The target is the HicB protein from bacteria, and the binder is an antibody Fv with a heavy chain (HC) and a light chain (LC), each numbered sequentially from its own first residue.

Target sequence: MKHKGYEAVIKYSDEDETFIGEVINTSDILVFDGETVDEVRISFVSVVNEYLEDCEKEGKKPQKPFSGKFMTRINPALHQNIFVKARKTGVSLNKFVEKALEEKLSA

Starting binder, the first baseline: VH: QVQLVQSGAEVKKPGSSVKVSCKSSGGDFYLLIISWVRQAPGQGLDWMGGIAVRNGKAAYAQKFQGRVTISADIFSNTAYMELNSLTSEDTAVYFCARSFSTYRNIRMRVWGQGTTVTVSS VL: QSALTQPPAVSGTPGQRVTISCSGSDSNIGYGYVNWYQQFPGTAPKLLIYSNNFRRSVVPDRFSGSKSGTSASLAISGLQSEDEAEYYCAAFDDSLKAYVFGGGTQLTVL

Modelled complex:
């Protein structure tokens, strides 16, 4: 579910008897709910619009979708192996990792 | 079954403080906004404030600003409301309630049973 | 005094339709969404209607909400004795930066 560049995932909570949505492509907390698909979509649009209005009123820049930069920690031997393999195949380490992540998402 | 269970009734003296707990069972506590609403005898509902559990940010109605502290503990799934400098005007039933939507779209789907706080000398 | 104004009491007879009004301003009802709560004596409030006119699935379809401009209305058709309760409208007020409840309306079923 997408609105103005923000993306949300929706799940149904049996315990709450409602759909619950969370915007996933920003570090700001945007949560919404509704008992039907139409109601939860209206709630999503509302939460995003209100967030953007608040940012404008307060003179704050809204948090943009993720930049593509993040830090992770992996096994040092794995780090060396992917570094060597990326060089052997003529790609940067960043490109090699990006392709691996794309393949994982497609699996 | 989603429930909010509040701490028991309290009798307090003027000038003291009260801290009411609200334990959430069921659902995803970290996604919740917990609101506190009070009702004086024979009166209407009076929103005191609320907290977004995930980031710990609280907002307060101006009437209570400076006297109320709202907090949440994600490890015990419990929210707290502490009200200081009590007067007889603070005698009321205090409710917690939970919502998923942001402050502007707060809709309190589930309410605690209420905690009676009596302030008398 | 609340930023949302409700009549203190309304009454009706079984089978009739009653409405409960809620009057606000551009900073609350005109800006955002109205919710309606039902409260029986000695109990916590219960959410009936959210986002102006979305009825909770557990609420009978004879309850409905509407909003026009800076005013909102809760309608109860086919009135039953079990509907006798206190009813509150509520909305976020952007000027106050707070959630506000109306003063409440006691519905009596005669």
């Amino acid at each position: 579910m997408k609105h103005k560049g923000y993306e949300a995932v929706i799940k149904y909570s049996d315990e709450d008897e409602t759909f619950i949505g969370e915007v996933i492509n920003t570090s700001d907390i945007l949560v919404f709910d509704g008992e039907t698909v139409d109601e939860v979509r209206i709630s999503f649009v509302s939460v995003v619009n209100e967030y953007l209005e608040d940012c404008e009123k307060e003179g704050k820049k809204p948090q943009k979708p993720f930049s593509g930069k993040f830090m992770t920690r992996i096994n040092p031997a794995l780090h060396q192996n992917i570094f060597v393999k990326a060089r052997k195949t003529g790609v940067s380490l960043n490109k090699f990792v990006e392709k691996a992540l794309e393949e994982k998402l497609s699996a | 079954q989603v429930q909010l269970v509040q701490s028991g009734a309290e009798v307090k003296k003027p000038g003291s403080s009260v801290k009411v707990s609200c334990k959430s069972s069921g659902g995803d506590f970290y996604l919740l906004i917990i609101s506190w609403v009070r009702q004086a005898p024979g009166q209407g509902l009076d929103w005191m404030g609320g907290i977004a559990v995930r980031n710990g940010k609280a907002a307060y109605a101006q009437k209570f600003q400076g006297r109320v502290t709202i907090s949440a503990d994600i490890f015990s799934n419990t929210a707290y409301m502490e009200l200081n400098s009590l007067t007889s005007e603070d005698t009321a039933v205090y409710f917690c309630a939970r919502s998923f939507s942001t402050y502007r779209n707060i809709r309190m789907r589930v309410w605690g049973q209420g905690t009676t706080v009596t302030v008398s000398s | 005094q609340s930023a949302l104004t409700q009549p203190p009491a309304v009454s009706g007879t079984p089978g009739q339709r009653v409405t409960i009004s809620c009057s606000g301003s551009d900073s609350n009802i005109g800006y955002g969404y109205v919710n309606w709560y039902q409260q029986f004596p000695g109990t916590a409030p219960k959410l009936l209607i959210y986002s102006n006119n979305f009825r909770r699935s557990v609420v009978p379809d004879r309850f409905s909400g509407s909003k026009s401009g800076t005013s909102a209305s809760l309608a109860i058709s086919g009135l039953q004795s079990e509907d006798e309760a206190e009813y509150y409208c509520a909305a976020f007020d952007d000027s106050l930066k707070a959630y506000v409840f109306g003063g409440g309306t006691q519905l009596t079923v005669l």

Every structure here is a computed model, and every reported effect on binding comes from a computational score of the interface, not from an experiment.

### HC S101Y with HC R107K

Carrying S101Y and R107K, both in CDR-H3, the binder is predicted to attach to the target with equal firmness. In the baseline, HC Ser101 hydrogen-bonds to the target's Asp33. Tyr101 gives that up for light contact with Ile29 and Val31. HC Arg107 has both a salt bridge to Asp33 and a side-chain hydrogen bond to its backbone; Lys107 keeps only the salt bridge. Retaining the positive charge opposite Asp33 may help explain why so little is lost. The baseline stays as it was.

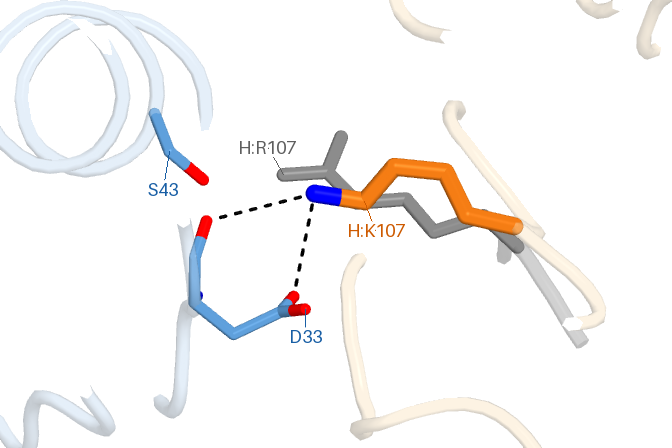
Close-up of HC R107K with the target's Asp33 and Ser43; the old side chain is gray, the new one orange and the target's residues blue. Here and below, any dashes link polar atoms that lie close in one sampled model; the text follows the consensus of the predictions, so the two can differ.

### HC R54Y with LC Y31R and LC F54R

Predicted affinity for the target after R54Y in CDR-H2, Y31R in CDR-L1 and F54R in CDR-L2: reduced. HC Arg54 pairs with the target's Glu22 and packs against Ile29; Tyr54 retains only the packing. LC Arg31 gains a salt bridge to Glu53, where Tyr31 had only grazed Lys57. LC Phe54 rests on Glu39 and Ile42, and Arg54 keeps Glu39 alone. The likely cost is a lost charge pair at Glu22 and lost apolar contact at Ile42, though the swaps cannot be separated. None is carried forward.

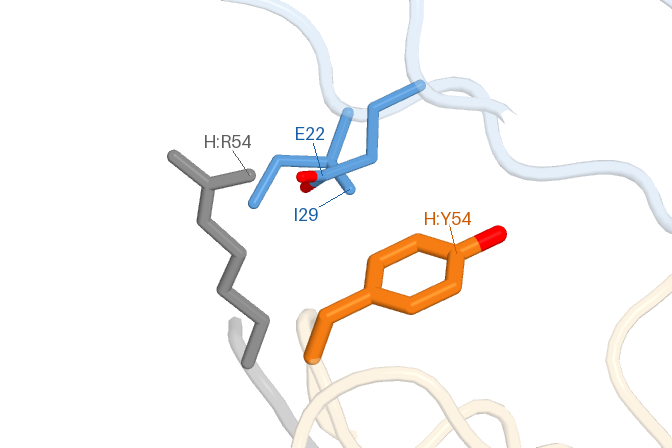
Close-up of HC R54Y with the target's Glu22 and Ile29.

### HC G27T with HC R104D and LC F54L

What the variant with G27T in CDR-H1, R104D in CDR-H3 and F54L in CDR-L2 is predicted to do to binding, relative to the baseline, is reduce it. HC Gly27 loses its backbone hydrogen bond to the target's Glu15 on becoming threonine. HC Arg104 had packed on Glu50 and bridged Glu53 and Asp54, despite lying near Lys57; Asp104 instead sits close to Glu50. LC Leu54 keeps Glu39 but not Ile42. The whole pose also shifts. A negative side chain facing an acidic helix is a probable contributor. The baseline is retained.

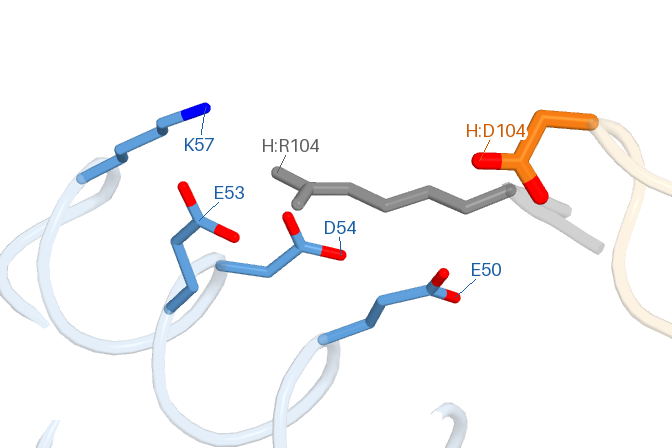
Close-up of HC R104D with the target's Glu50, Glu53, Asp54 and Lys57.

### HC R98F with LC Y33H and LC F54K

With R98F in CDR-H3, Y33H in CDR-L1 and F54K in CDR-L2, the predicted hold of the binder on the target loosens. HC Arg98 forms a salt bridge with the target's Asp16, and Phe98 merely grazes that residue. LC Tyr33 packs on Ser46, while His33 hydrogen-bonds to Glu50 instead. LC Lys54, like the other replacements tried here, keeps Glu39 and loses Ile42. Phenylalanine cannot replace arginine's charge beside Asp16, which may account for part of the loss. The three swaps are dropped.

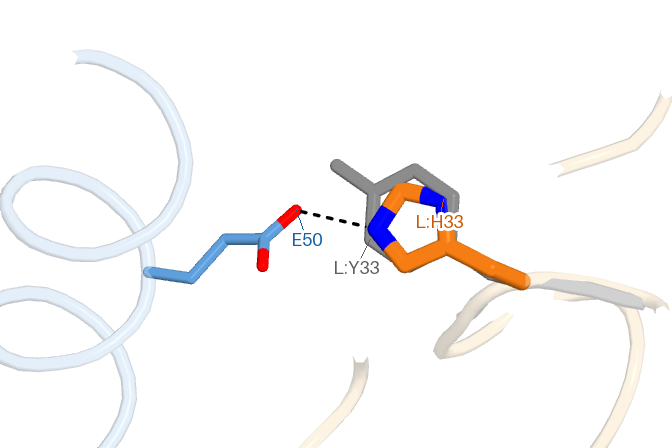
Close-up of LC Y33H with the target's Glu50, the old binder laid onto the new pose.

### HC S101A with HC Y103N

Carrying S101A and Y103N, both in CDR-H3, the binder is predicted to attach to the target more firmly. HC Ala101 gives up serine's hydrogen bond to the target's Asp33 and lies lightly against Val31 and Val47. HC Tyr103 had no steady partner; Asn103 packs on Glu50 and hydrogen-bonds to Asp54. Nearby, HC Arg104 exchanges its salt bridge to Asp54 for one to Glu50 and adds a backbone hydrogen bond there. The new polar contacts on the acidic helix plausibly outweigh the lost one at Asp33. Both swaps enter the baseline.

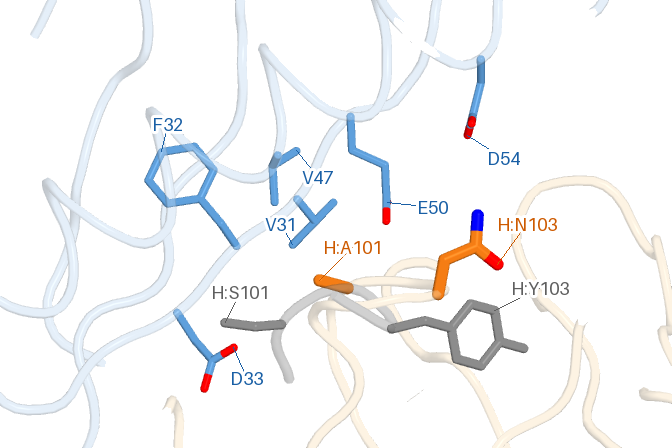
Close-up of HC S101A and HC Y103N with the target's Val31, Phe32, Asp33, Val47, Glu50 and Asp54.

### HC G27D with HC N103Y

Predicted affinity for the target after G27D in CDR-H1 and N103Y in CDR-H3: reduced. HC Gly27's backbone hydrogen bond to the target's Glu15 disappears, and Asp27 finds no steady partner. HC Tyr103, the residue originally at that position, again makes no lasting contact, so Asn103's packing on Glu50 and hydrogen bond to Asp54 are gone. HC Arg104 also loses its backbone hydrogen bond to Glu50. Fewer polar links to the acidic helix could explain the drop, but an effect from Asp27 cannot be excluded. The baseline keeps Gly27 and Asn103.

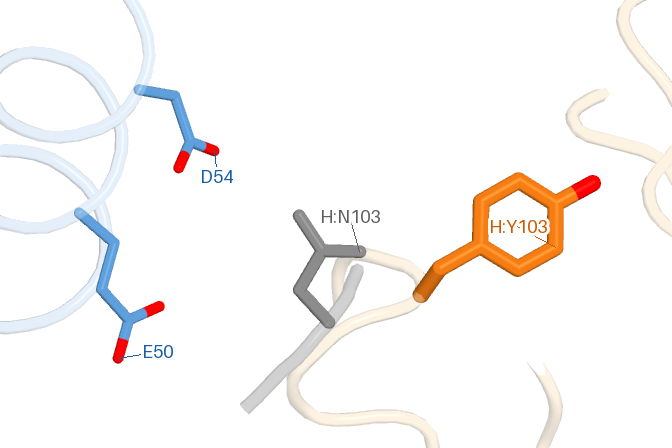
Close-up of HC N103Y with the target's Glu50 and Asp54.

### HC G27R with HC F100I and LC F54R

What the variant with G27R in CDR-H1, F100I in CDR-H3 and F54R in CDR-L2 is predicted to do to binding, relative to the baseline, is reduce it. HC Arg27 touches the target's Glu15 only lightly, without glycine's backbone hydrogen bond. HC Phe100 packs on Asp16, Ile20, Val31 and Asp33; Ile100 loses Val31. LC Arg54 again keeps Glu39 without Ile42. The pose shifts, and HC Val2 leaves Glu15 and Asp16. Reduced apolar contact is a reasonable partial explanation. The baseline is unchanged.

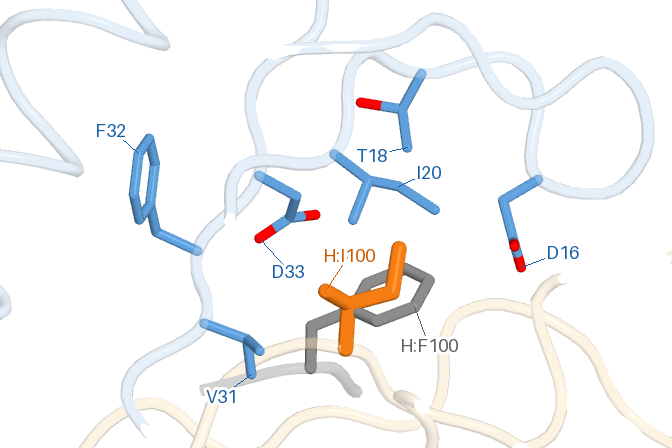
Close-up of HC F100I with the target's Asp16, Thr18, Ile20, Val31, Phe32 and Asp33.

### HC A52V with HC T102N and LC Y31R

With A52V in CDR-H2, T102N in CDR-H3 and Y31R in CDR-L1, the predicted hold of the binder on the target tightens. HC Val52 makes slight contact with the target's Ile29, where Ala52 had no steady partner, and neighboring HC Asn55 now packs on Ile29. HC Asn102 touches Glu50 as lightly as threonine did. LC Tyr31 had brushed Glu50 and Lys57; Arg31 lies near Lys57, a like charge. These contacts do not really explain the gain. All three swaps join the baseline.

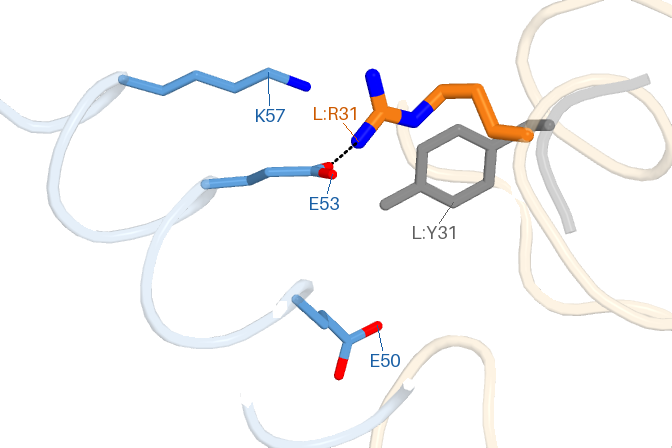
Close-up of LC Y31R with the target's Glu50, Glu53 and Lys57.

### HC A101Y with HC R104Y and LC R56K

Carrying A101Y and R104Y in CDR-H3 and R56K in CDR-L2, the binder is predicted to attach to the target much less firmly. HC Tyr101 packs on the target's Ile29 and Val31, more substantial contact than alanine makes. HC Arg104's salt bridges to Glu50 and Glu53 vanish, replaced by tyrosine packing on Val47, Glu50, Tyr51 and Asp54. LC Arg56 packs on and pairs with Glu35, which Lys56 only skims. Added aromatic contact probably fails to repay the lost charge pairs. The baseline keeps its alanine and both arginines.

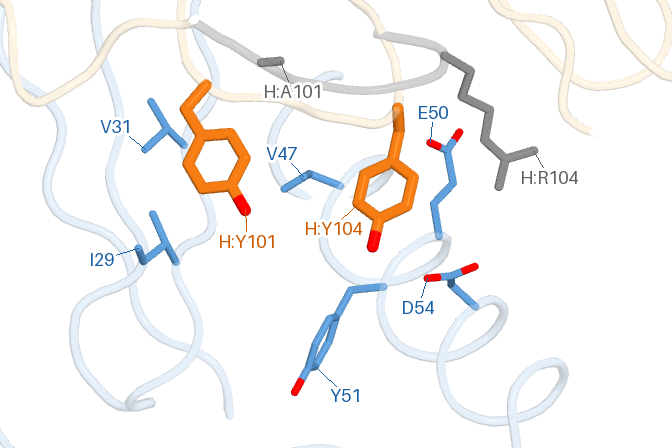
Close-up of HC R104Y and HC A101Y with the target's Ile29, Val31, Val47, Glu50, Tyr51 and Asp54, the old binder laid onto the new pose.

### HC R54K with HC F100V and LC D94K

Predicted affinity for the target after R54K in CDR-H2, F100V in CDR-H3 and D94K in CDR-L3: sharply reduced. HC Lys54 preserves both of arginine's contacts, the salt bridge to the target's Glu22 and the packing on Ile29. HC Val100 still packs on Ile20, Val31 and Asp33 and adds Phe32, but loses Asp16. LC Asp94 had lightly touched the target's Lys57; Lys94 sets a second positive charge beside it. That repulsion may contribute to the large loss. Nothing is carried forward.

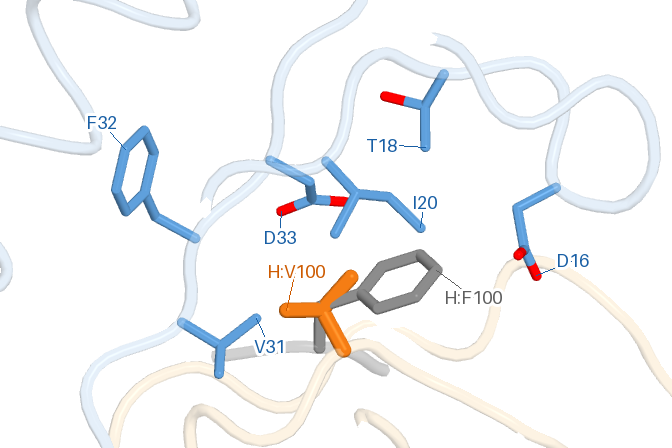
Close-up of HC F100V with the target's Asp16, Thr18, Ile20, Val31, Phe32 and Asp33.

### HC N103Y with LC Y33H and LC S57K

What the variant with N103Y in CDR-H3, Y33H in CDR-L1 and S57K in CDR-L2 is predicted to do to binding, relative to the baseline, is improve it. HC Asn103 packs on the target's Glu50, whereas Tyr103 now hydrogen-bonds to Asp54. LC His33 trades tyrosine's contacts with Ser46 for a hydrogen bond to Glu50. LC Lys57 keeps serine's backbone hydrogen bond to Glu35, adds a side-chain hydrogen bond to Glu35's backbone, and packs there. LC Arg31 gains a salt bridge to Asp54. More positive charge near acidic residues is a plausible benefit. All three swaps enter the baseline.

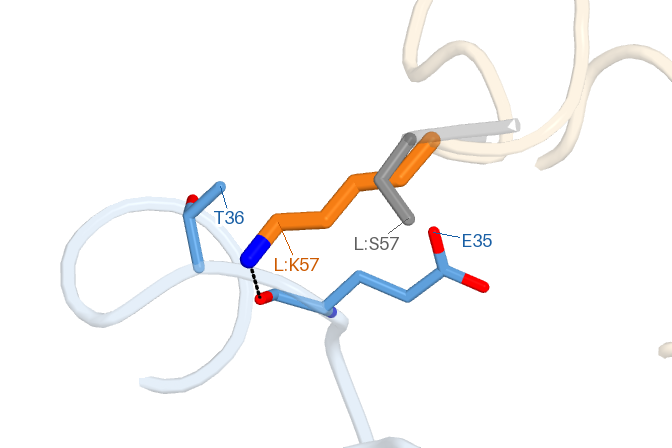
Close-up of LC S57K with the target's Glu35 and Thr36.

### HC N55F with LC R31N and LC R56H

With N55F in CDR-H2, R31N in CDR-L1 and R56H in CDR-L2, the predicted hold of the binder on the target loosens greatly. HC Phe55 packs on the target's Ile29, as asparagine did. LC Arg31 bridges Glu53 and Asp54 although Lys57 is near; Asn31 has no steady partner. LC His56 still packs on and hydrogen-bonds to Glu35, but arginine's salt bridge is lost. Removing positive charge from two acidic sites likely matters, with the shares unresolved. The baseline remains in place.

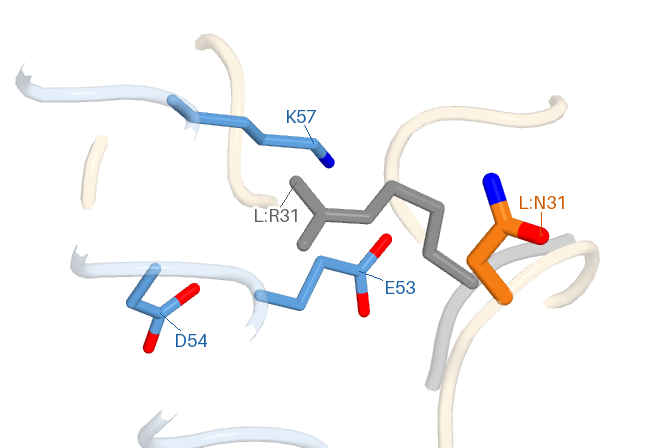
Close-up of LC R31N with the target's Glu53, Asp54 and Lys57.

### HC F100W with LC Y50R

Carrying F100W in CDR-H3 and Y50R in the LC framework, the binder is predicted to attach to the target less firmly. HC Trp100 packs on the same target residues as phenylalanine: Asp16, Thr18, Ile20, Val31 and Asp33. LC Tyr50 hydrogen-bonds to Glu39 and to the backbone of Glu35; Arg50 forms salt bridges with both. Meanwhile HC Arg109 loses its salt bridge to Glu35 and its packing on Thr18. Perhaps the incoming arginine competes for Glu35, so its new pairs are no net gain. The baseline keeps both aromatic residues.

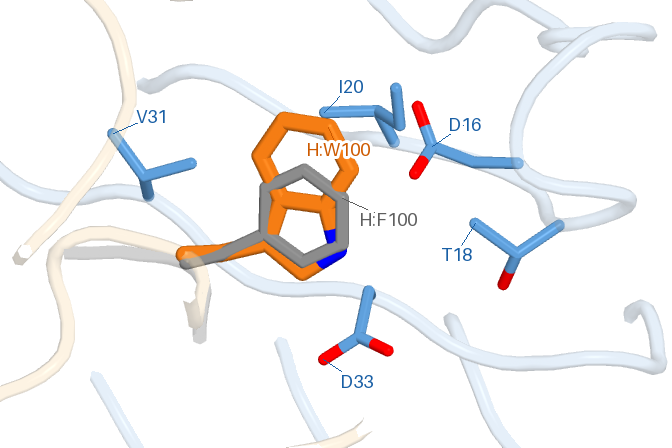
Close-up of HC F100W with the target's Asp16, Thr18, Ile20, Val31 and Asp33.

### HC R54N with HC Y103L and HC R104E

Predicted affinity for the target after R54N in CDR-H2 and Y103L and R104E in CDR-H3: reduced. HC Asn54 still packs on the target's Ile29 but cannot pair with Glu22. HC Leu103 has no steady partner, so tyrosine's hydrogen bond to Asp54 goes. HC Arg104 packs on Glu50 and bridges Asp54; Glu104 instead lies close to both acids. Repulsion between these negative charges is a likely part of the loss. The three swaps are set aside.

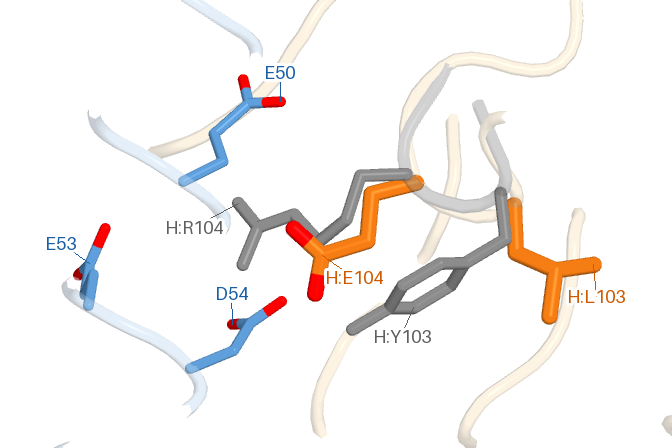
Close-up of HC R104E and HC Y103L with the target's Glu50, Glu53 and Asp54.

### HC R98S with LC R56Y

What the variant with R98S in CDR-H3 and R56Y in CDR-L2 is predicted to do to binding, relative to the baseline, is reduce it severely. HC Arg98's salt bridge to the target's Asp16 is gone, and Ser98 makes no steady contact. LC Arg56 packs on and pairs with Glu35, while Tyr56 barely reaches it. HC Arg109 turns from Glu35 to Asp16, and LC Lys57 pairs with Glu17. These new salt bridges apparently do not compensate for the two missing arginines. The baseline retains both.

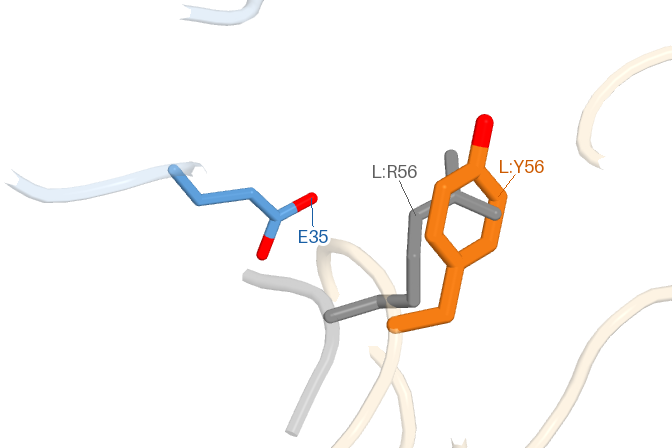
Close-up of LC R56Y with the target's Glu35.

### HC L31F with HC N102D and LC F54L

With L31F in CDR-H1, N102D in CDR-H3 and F54L in CDR-L2, the predicted hold of the binder on the target loosens greatly. HC Phe31 packs on the target's Glu22 and Val31, which leucine touched only lightly. HC Asn102 sits lightly against Val31, Phe32 and Val47; Asp102 comes near Glu50. LC Leu54 keeps Glu39 and loses Ile42, and HC Phe100 no longer packs on Val31. Like charges at Glu50 may be one cause, but the contacts do not fully explain so large a drop. The baseline stands.

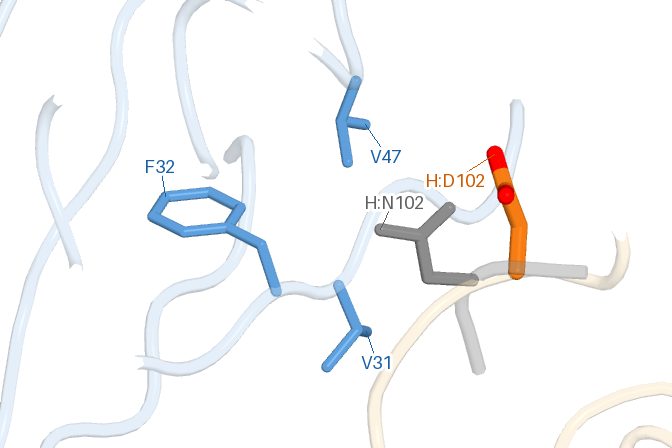
Close-up of HC N102D with the target's Val31, Phe32 and Val47.

### HC G26A with HC A101D

Carrying G26A in CDR-H1 and A101D in CDR-H3, the binder is predicted to attach to the target less firmly. HC Ala26 grazes the target's Glu15 much as glycine did. HC Ala101 packs on Val31 and shares a backbone-to-backbone hydrogen bond with it; Asp101 leaves only slight contact. HC Asn102 gains a hydrogen bond to Asp33, but LC Arg31 loses its salt bridge to Asp54. A charged side chain probably suits apolar Val31 poorly. Neither swap is adopted.

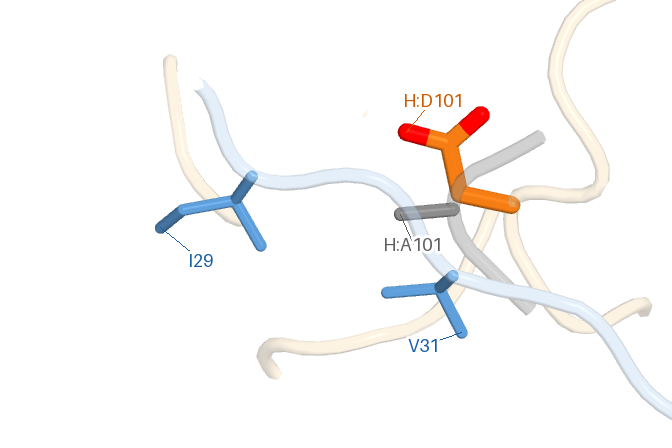
Close-up of HC A101D with the target's Ile29 and Val31.

### The final design and what the target wants

The best design overall is the variant that brought in HC N103Y, LC Y33H and LC S57K. It is predicted to bind far better than the starting binder, from which it differs by HC A52V, S101A and T102N and LC Y31R, Y33H and S57K.

Final binder: VH: QVQLVQSGAEVKKPGSSVKVSCKSSGGDFYLLIISWVRQAPGQGLDWMGGIVVRNGKAAYAQKFQGRVTISADIFSNTAYMELNSLTSEDTAVYFCARSFANYRNIRMRVWGQGTTVTVSS VL: QSALTQPPAVSGTPGQRVTISCSGSDSNIGRGHVNWYQQFPGTAPKLLIYSNNFRRKVVPDRFSGSKSGTSASLAISGLQSEDEAEYYCAAFDDSLKAYVFGGGTQLTVL

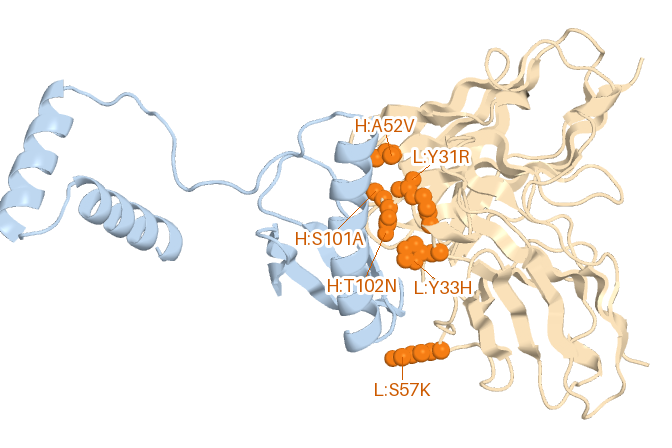
The whole final complex, with the target pale blue, the binder pale orange and the side chains that differ from the start shown as orange spheres.

The predictions favor a binder that meets this target's acidic patches with positive charge. HC Arg98 serves Asp16, HC Arg104 the helix bearing Glu50 and Asp54, LC Arg31 Glu53 and Asp54, and LC Arg56 Glu35. Every replacement tried at HC 98, HC 104 and LC 56 came in a losing variant, though always with other swaps. LC Arg31 appeared in both a losing and a winning combination, and its later removal accompanied a large loss. At HC 107, lysine seems tolerable. At HC 54, arginine is the safest choice, yet lysine preserved its contacts, so that variant's loss may lie elsewhere.

Between the charges, the target offers apolar ground. HC Phe100 suits Ile20 and Val31; isoleucine, valine and tryptophan all lost in company. LC Phe54 reaches Ile42, a contact that arginine, lysine and leucine each gave up. At HC 101, small alanine is favored beside Val31, while aspartate fared worse and tyrosine gave mixed results.

Some positions depend on the backbone or on context. HC Gly27 is best left alone, since threonine, aspartate and arginine all lost its hydrogen bond to Glu15. HC 103 accepts asparagine or tyrosine, depending on its surroundings, and LC His33 has both lost and won. LC Lys57 is promising near Glu35, but its effect was never isolated.

The main things to avoid are negative side chains facing Glu50 and Asp54, and a positive one at LC 94 beside the target's Lys57. A new contact is also no guarantee of a gain: several losing variants added packing or salt bridges while giving up established ones.